Interviewer: How can a small binder hold an edge of adenosylcobinamide kinase where greasy side chains lie among charged ones? Here are the target and a 76-residue starting minibinder.

Target: MGKITFILGGARSGKSQYALSLARESGAGKVLFIATASAGDREMRLRIARHKRSRPRGWRTIEEPRSLIRALKRAPRNTQLVIVDCLTLLITNLMLEGHSDSFIEKEVKSGFKLLKEIGCDSIVVSNEVGLGIVPENNLARRFRDTAGRINQAAARMSNEAYLMFAGLSIKMKGEK

Starting binder: GELTKAQKKVLKLLKKIAKLLAKNNIIDEDDFNIEKAIYALRKMDEKTLKEALKQMKKFEKYLEKIDKDDDDDDDD

The two are predicted to dock like this:
Amino acid sequence: MGKITFILGGARSGKSQYALSLARESGAGKVLFIATASAGDREMRLRIARHKRSRPRGWRTIEEPRSLIRALKRAPRNTQLVIVDCLTLLITNLMLEGHSDSFIEKEVKSGFKLLKEIGCDSIVVSNEVGLGIVPENNLARRFRDTAGRINQAAARMSNEAYLMFAGLSIKMKGEK
Amino acid sequence: GELTKAQKKVLKLLKKIAKLLAKNNIIDEDDFNIEKAIYALRKMDEKTLKEALKQMKKFEKYLEKIDKDDDDDDDD
């Protein structure tokens, strides 16, 4: 059963850098990086391109904005570690496509079940809605509530959980 | 070493956040390792501690708001 590490933090909290540092410390040579950015988001595509250029050899990037399960089924054989960056964008993408909250919650829970079963460890990054900018439109309350519930469920399904505050990484769940 | 005043403020707030997370069934409060938290705090400079404290206060207020909303607003 694969160990899931969940990293939660707001903008500029250091959560993505901490995920990368954990991955490097693991010694995994073959890492699957799942990027959940929408193909239509130019700024996010530029972020993904910069991350691709800076990654160690042996890392594979899959851009999958809608289905964690689909991305995991495309995992190369001998994948030693999976990174999901980020769960919050996945939720946003599914909301914008008109999916119900219950569908989104089921999709995330099913994805975490598969992460446990895939035979390697994983690191899942998510944005804490109370620490970041919330959209001003009619989706803001729905997003806050649904992302909050999903982040709580993700933490419960994970073996380890970290909160990130301005580079301070605090382990809130797990051994030691 | 003794913790500085800033480090003590961050630690106090971390304990409060852990209690709120446990109340919401996100963690077991016993999973929070105070010694590892102190170790992490000792590595941080004052500027970073102040920014972390600012972010932590916002998160703590968010968690308290969730608790209040559950208690007060369930009937609407």

Designer: It has to cover nonpolar surface without stranding charges away from water. All structures and effects on binding here are computed, not measured.

Interviewer: Does valine in place of the binder's Met44 improve affinity?

Designer: Yes, predicted affinity improves, making this the running best. Both loop residues pack against target Leu168; the stiffer valine may do so at less cost in flexibility.

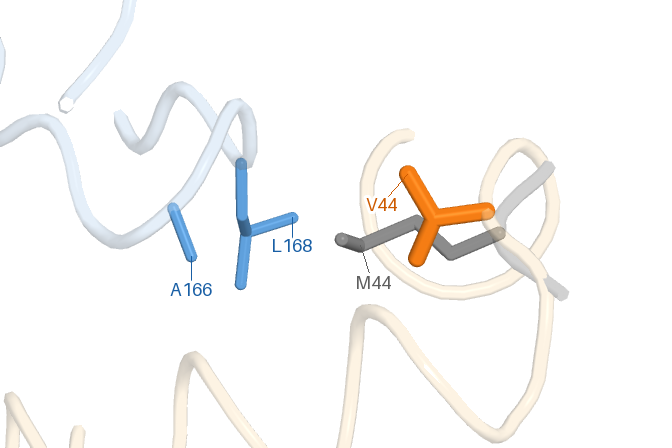
Valine in place of Met44 near Ala166 and Leu168, with old side chains gray, new ones orange and target residues blue. Dashes in these pictures mark polar contacts in a single prediction; the text goes by what most predictions agree on, which may be fewer bonds.

Interviewer: What change is expected from glutamate in place of Ala52?

Designer: A large decrease, so alanine stays. From helix 3 it touches target Phe165, whereas the variant cannot be placed with confidence. A larger, charged group probably fits poorly against that ring.

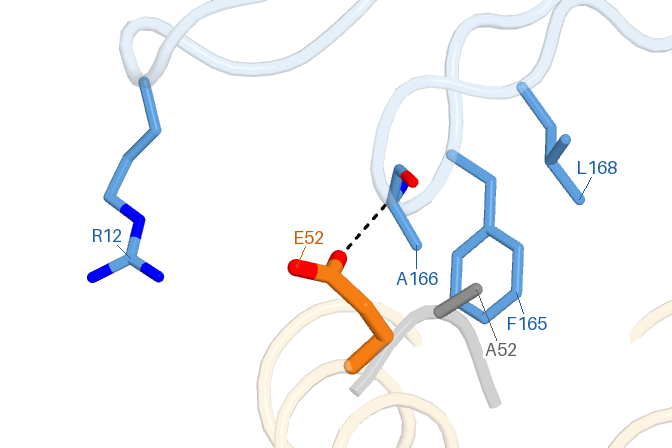
Glutamate in place of Ala52, near target Phe165 and Leu168.

Interviewer: How would you classify valine in place of Ile26 with glutamate in place of Asp72?

Designer: Neutral in the prediction, so neither is kept. Loop residue 26 still meets target Gln152, and residue 72 has no lasting contact either way. Binder Leu21 loses target Met172.

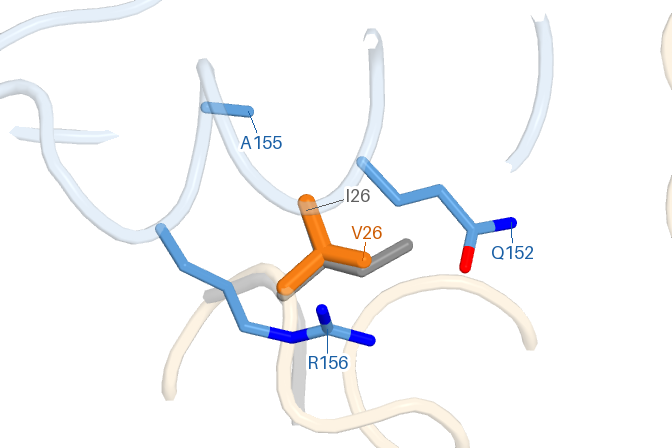
Valine in place of Ile26, near target Gln152 and Arg156.

Interviewer: Does valine in place of Ile26 help alone?

Designer: No, modelled affinity is steady, and isoleucine stays. The Gln152 contact survives, so the extra carbon seems dispensable. Leu21 again loses Met172, while binder Tyr62 gains target Glu128.

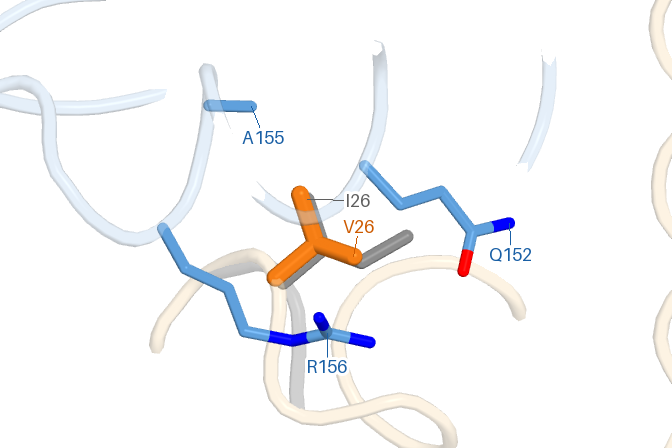
Valine in place of Ile26, beside target Gln152 and Ala155.

Interviewer: What about isoleucine in place of Leu41 with glutamate in place of Gln55?

Designer: A predicted increase, and both join the running best. Residue 41, in helix 2, now only grazes target Leu168. Residue 55, in helix 3, still packs against target Phe165 and Ala166 and hydrogen-bonds to the latter's backbone. These contacts don't explain the gain.

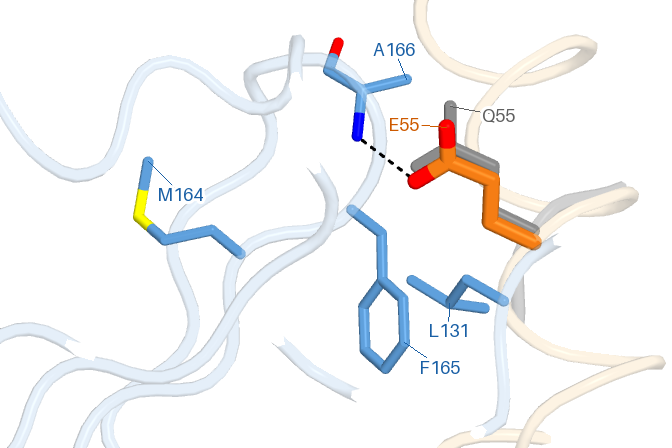
Glutamate in place of Gln55, near target Phe165 and Ala166.

Interviewer: How do you classify methionine in place of Leu14 with arginine in place of Ile66?

Designer: Detrimental, as computed, so both are dropped. In helix 1, methionine adds target Leu168 to the existing Ile170 contact. In helix 3, isoleucine brushes target Gln152; arginine also skims Asp145, Gly148 and Arg149. Touching more residues need not mean fitting better.

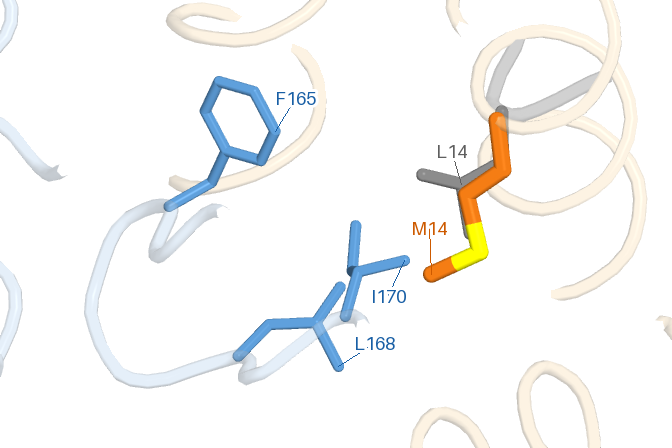
Methionine in place of Leu14, near target Leu168 and Ile170.

Interviewer: Do glutamate in place of Lys58 and asparagine in place of Asp75 improve affinity?

Designer: No, predicted affinity holds, and neither is kept. Lysine skims the target loop around Leu131, while glutamate settles against that leucine. Binder Thr48 gains target Gly167, and residue 75 stays unengaged.

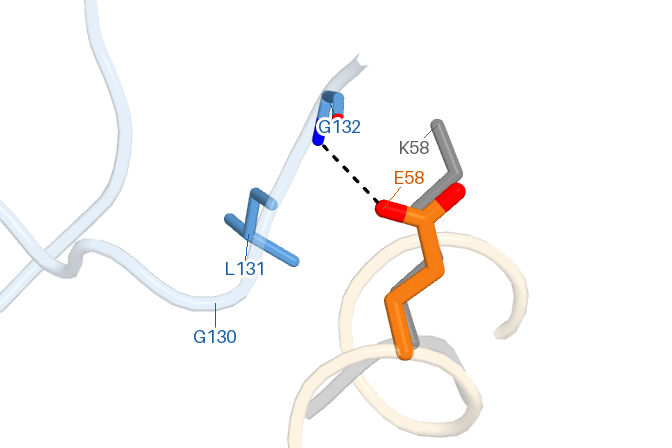
Glutamate in place of Lys58, beside target Gly130, Leu131 and Gly132.

Interviewer: What is expected from alanine in place of Leu14 with glutamate in place of Asn25?

Designer: An increase in computed affinity; both enter the running best. Alanine still touches Ile170, while binder Ile17 gains Met172 and binder Met56 gains Ile170, though Glu55 loses Ala166. Loop residue 25 keeps its backbone hydrogen bond to target Arg156. Closer seating or attraction to that arginine could contribute, but the swaps aren't separated.

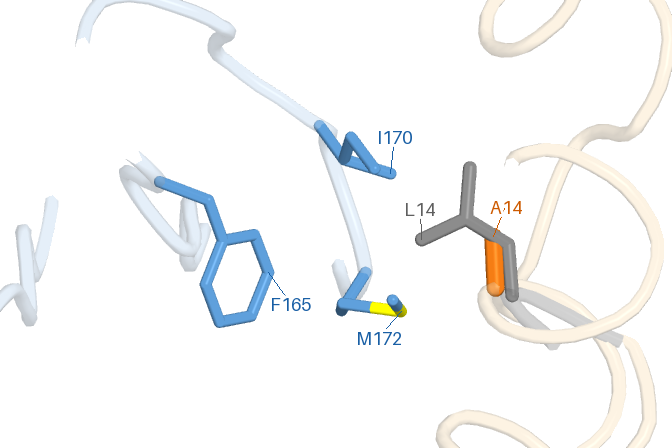
Alanine in place of Leu14, near target Ile170 and Met172.

Interviewer: How would you classify isoleucine in place of Phe32?

Designer: Detrimental in the model, so phenylalanine stays. Its ring rests on target Met172 from a binder loop, whereas isoleucine only grazes Lys171 and Met172. It probably lacks the ring's reach and broad face.

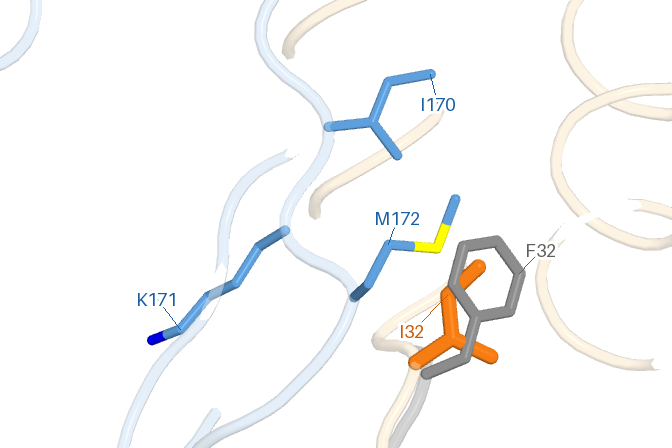
Isoleucine in place of Phe32, near target Lys171 and Met172.

Interviewer: Do leucine in place of Met56 and tyrosine in place of Ile66 improve affinity?

Designer: No, predicted affinity drops sharply, and both are discarded. From helix 3, methionine spans target Phe165 and Ile170; leucine reaches only Phe165. Tyrosine packs more fully on Gln152, and Ile17 gains target Leu163. The broken span may matter, though either swap could be responsible.

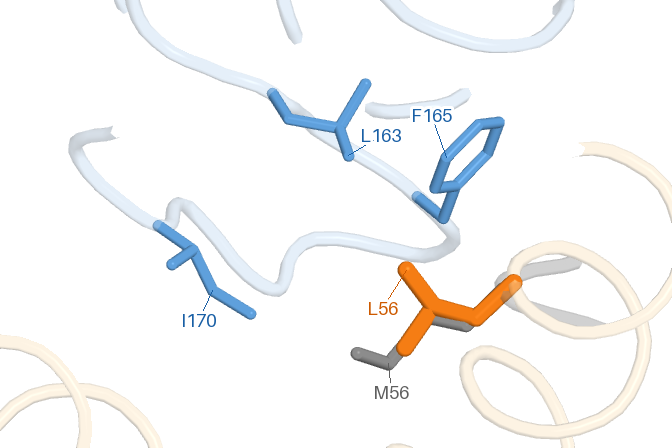
Leucine in place of Met56, near target Phe165 and Ile170.

Interviewer: What change is expected from lysine in place of Ile66?

Designer: None to speak of, so isoleucine stays. Both merely brush Gln152, suggesting a peripheral position where a charge can remain in water.

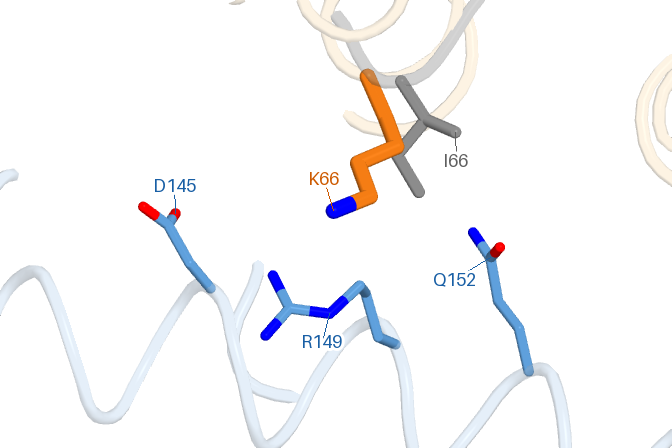
Lysine in place of Ile66, near target Asp145, Arg149 and Gln152.

Interviewer: How do you classify arginine in place of Glu55 with valine in place of Ile66?

Designer: Neutral, by prediction; neither is kept. Arginine retains Phe165, adds Ala166 and hydrogen-bonds to the backbone of target Ala11. Binder Glu51 also gains Ala166, and valine still grazes Gln152. Position 55 seems to tolerate either charge.

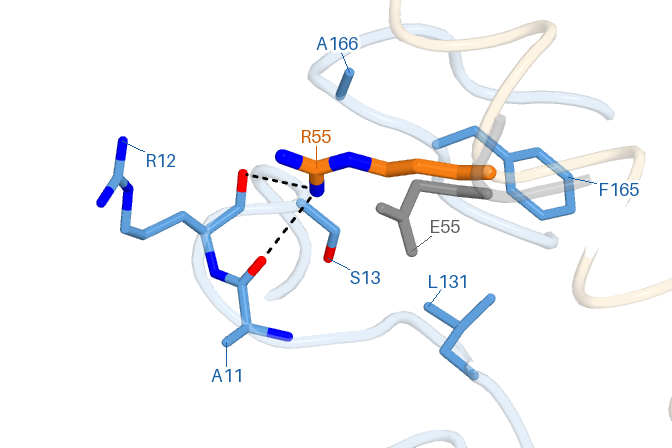
Arginine in place of Glu55, near target Ala11, Phe165 and Ala166.

Interviewer: Do tryptophan in place of Glu25 and threonine in place of Asp31 improve affinity?

Designer: No, modelled affinity falls steeply, so both are dropped. Tryptophan only skims Gln152 and Arg156, and binder residues 24 and 25 both lose their backbone hydrogen bonds to that arginine. Threonine keeps aspartate's loop contact with target Lys173, and Ile41 regains Leu168. The lost bonds may be costly, as may removing two acids near basic residues.

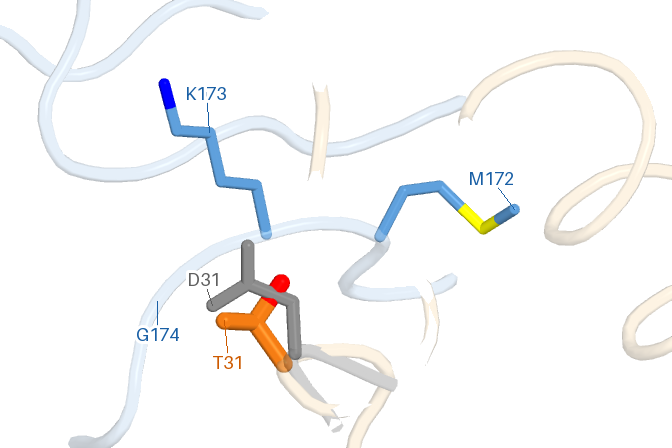
Threonine in place of Asp31, near target Lys173.

Interviewer: What is expected from valine in place of Ala14?

Designer: No real change in computed affinity, so alanine stays. Both touch Ile170. Binder Asn33 and Lys36 gain target Glu175, the lysine through a salt bridge, but binder Ile27 loses Met172 and Met56 loses Ile170. These shifts may cancel.

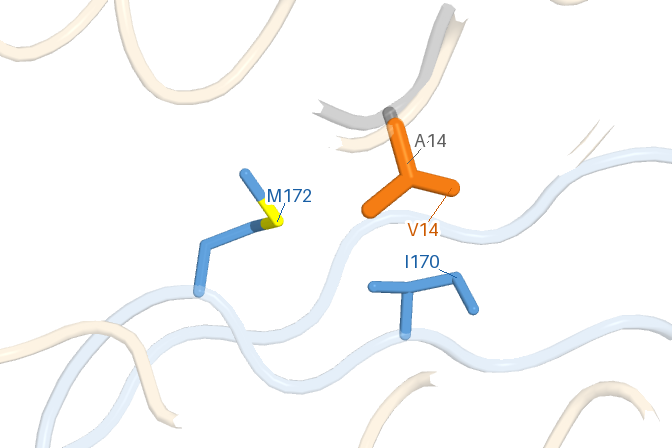
Valine in place of Ala14, near target Ile170 and Met172.

Interviewer: How would you classify alanine in place of Ile66?

Designer: Neutral in the prediction, and it isn't kept. The faint Gln152 contact disappears, while Asn33 gains Glu175. Isoleucine apparently contributes little here.

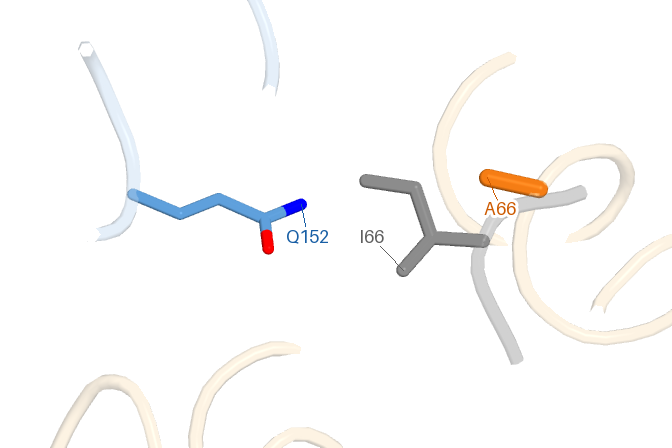
Alanine in place of Ile66, near target Gln152.

Interviewer: Does aspartate in place of Phe32 improve affinity?

Designer: No, predicted affinity drops greatly, and phenylalanine stays. Aspartate loses Met172 and finds no stable partner. Binder Asp31 also leaves Lys173, and Val44 leaves Leu168, suggesting that the ring helps position the binder beyond its own loop.

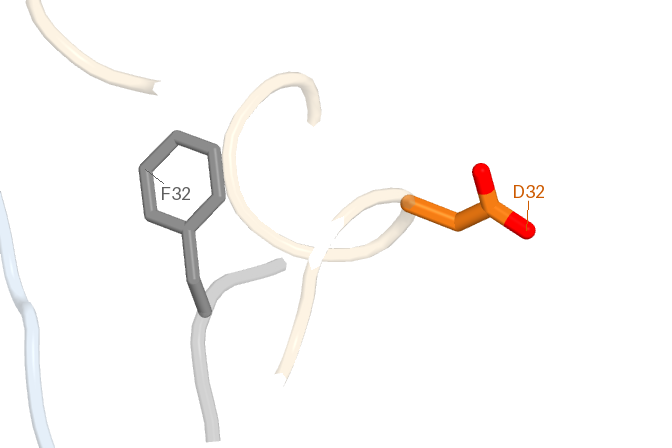
Aspartate in place of Phe32, with the old binder overlaid on the new pose and no target residue close enough to draw.

Interviewer: What is expected from leucine in place of Asn24 with serine in place of Asn33?

Designer: A predicted increase, and both join the running best. Residue 24, in helix 1, keeps its hydrogen bond to Arg156, which uses the binder's backbone. In the loop, Asn33 grazes target Lys176, whereas serine packs against Glu175. That fit may help, as may leucine's greater preference for helices; neither swap is isolated.

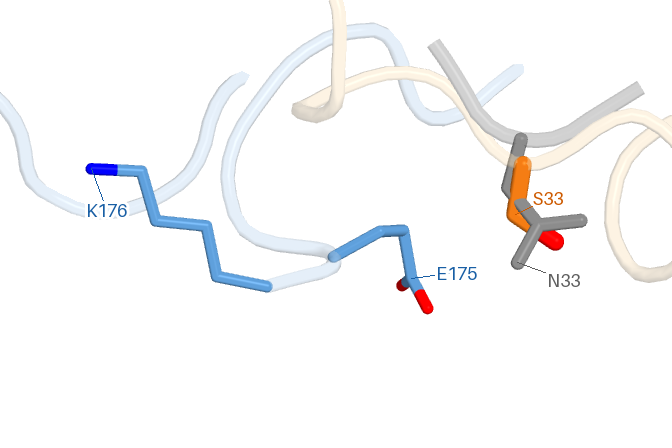
Serine in place of Asn33, near target Glu175 and Lys176.

Interviewer: How do you classify valine in place of Phe32 with tryptophan in place of Tyr62?

Designer: Strongly detrimental, as modelled, so neither is kept. Valine still touches Met172, and tryptophan, in helix 3, adds target Val129 to tyrosine's Gly130 contact. But Asp31 loses Lys173 and its hydrogen bond to the backbone of target Gly174. Losing the ring at 32 fits the earlier declines, though tryptophan may share the blame.

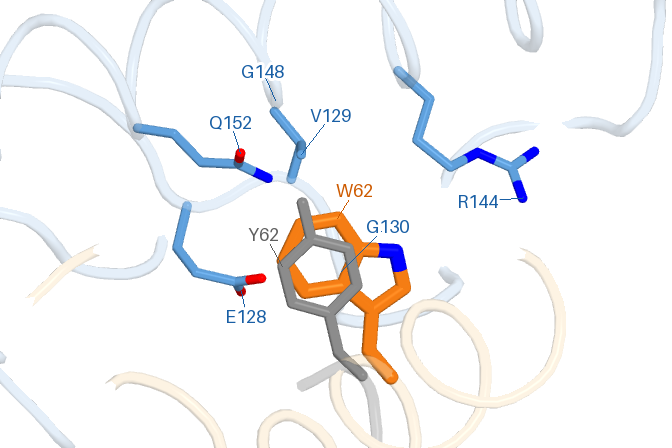
Tryptophan in place of Tyr62, near target Val129 and Gly130.

Interviewer: Which design comes out best overall?

Designer: The one carrying Ala14, Leu24, Glu25, Ser33, Ile41, Val44 and Glu55. Its predicted binding is far better than the start's, with a confidently modelled interface.

Final binder: GELTKAQKKVLKLAKKIAKLLAKLEIIDEDDFSIEKAIYAIRKVDEKTLKEALKEMKKFEKYLEKIDKDDDDDDDD

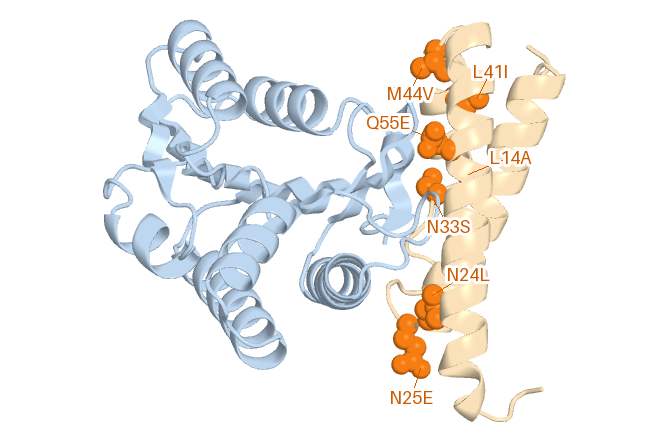
The final complex, with the target pale blue, the binder pale orange and changed side chains as orange spheres.

Interviewer: What does this target want from a binder?

Designer: The predictions favor nonpolar cover for its strands: Phe32, Ile17, Leu21 and Ile27 on target Met172; Ala52, Met56 and Phe59 on target Phe165; alanine or valine at 14 on Ile170; and Val44 on Leu168. Around that patch, they favor backbone hydrogen bonds from binder residues 24 and 25 to Arg156, and polar partners for the target's tail: Asp28 with Lys176, Asp31 with Lys173, and Ser33 and Lys36 with Glu175. Position 66 accepts lysine or alanine without benefit.

They argue against glutamate at 52 and against giving up the ring at 32. Leucine at 56, tryptophan at 25 or 62, and methionine at 14 also look risky, though each appears only alongside another swap.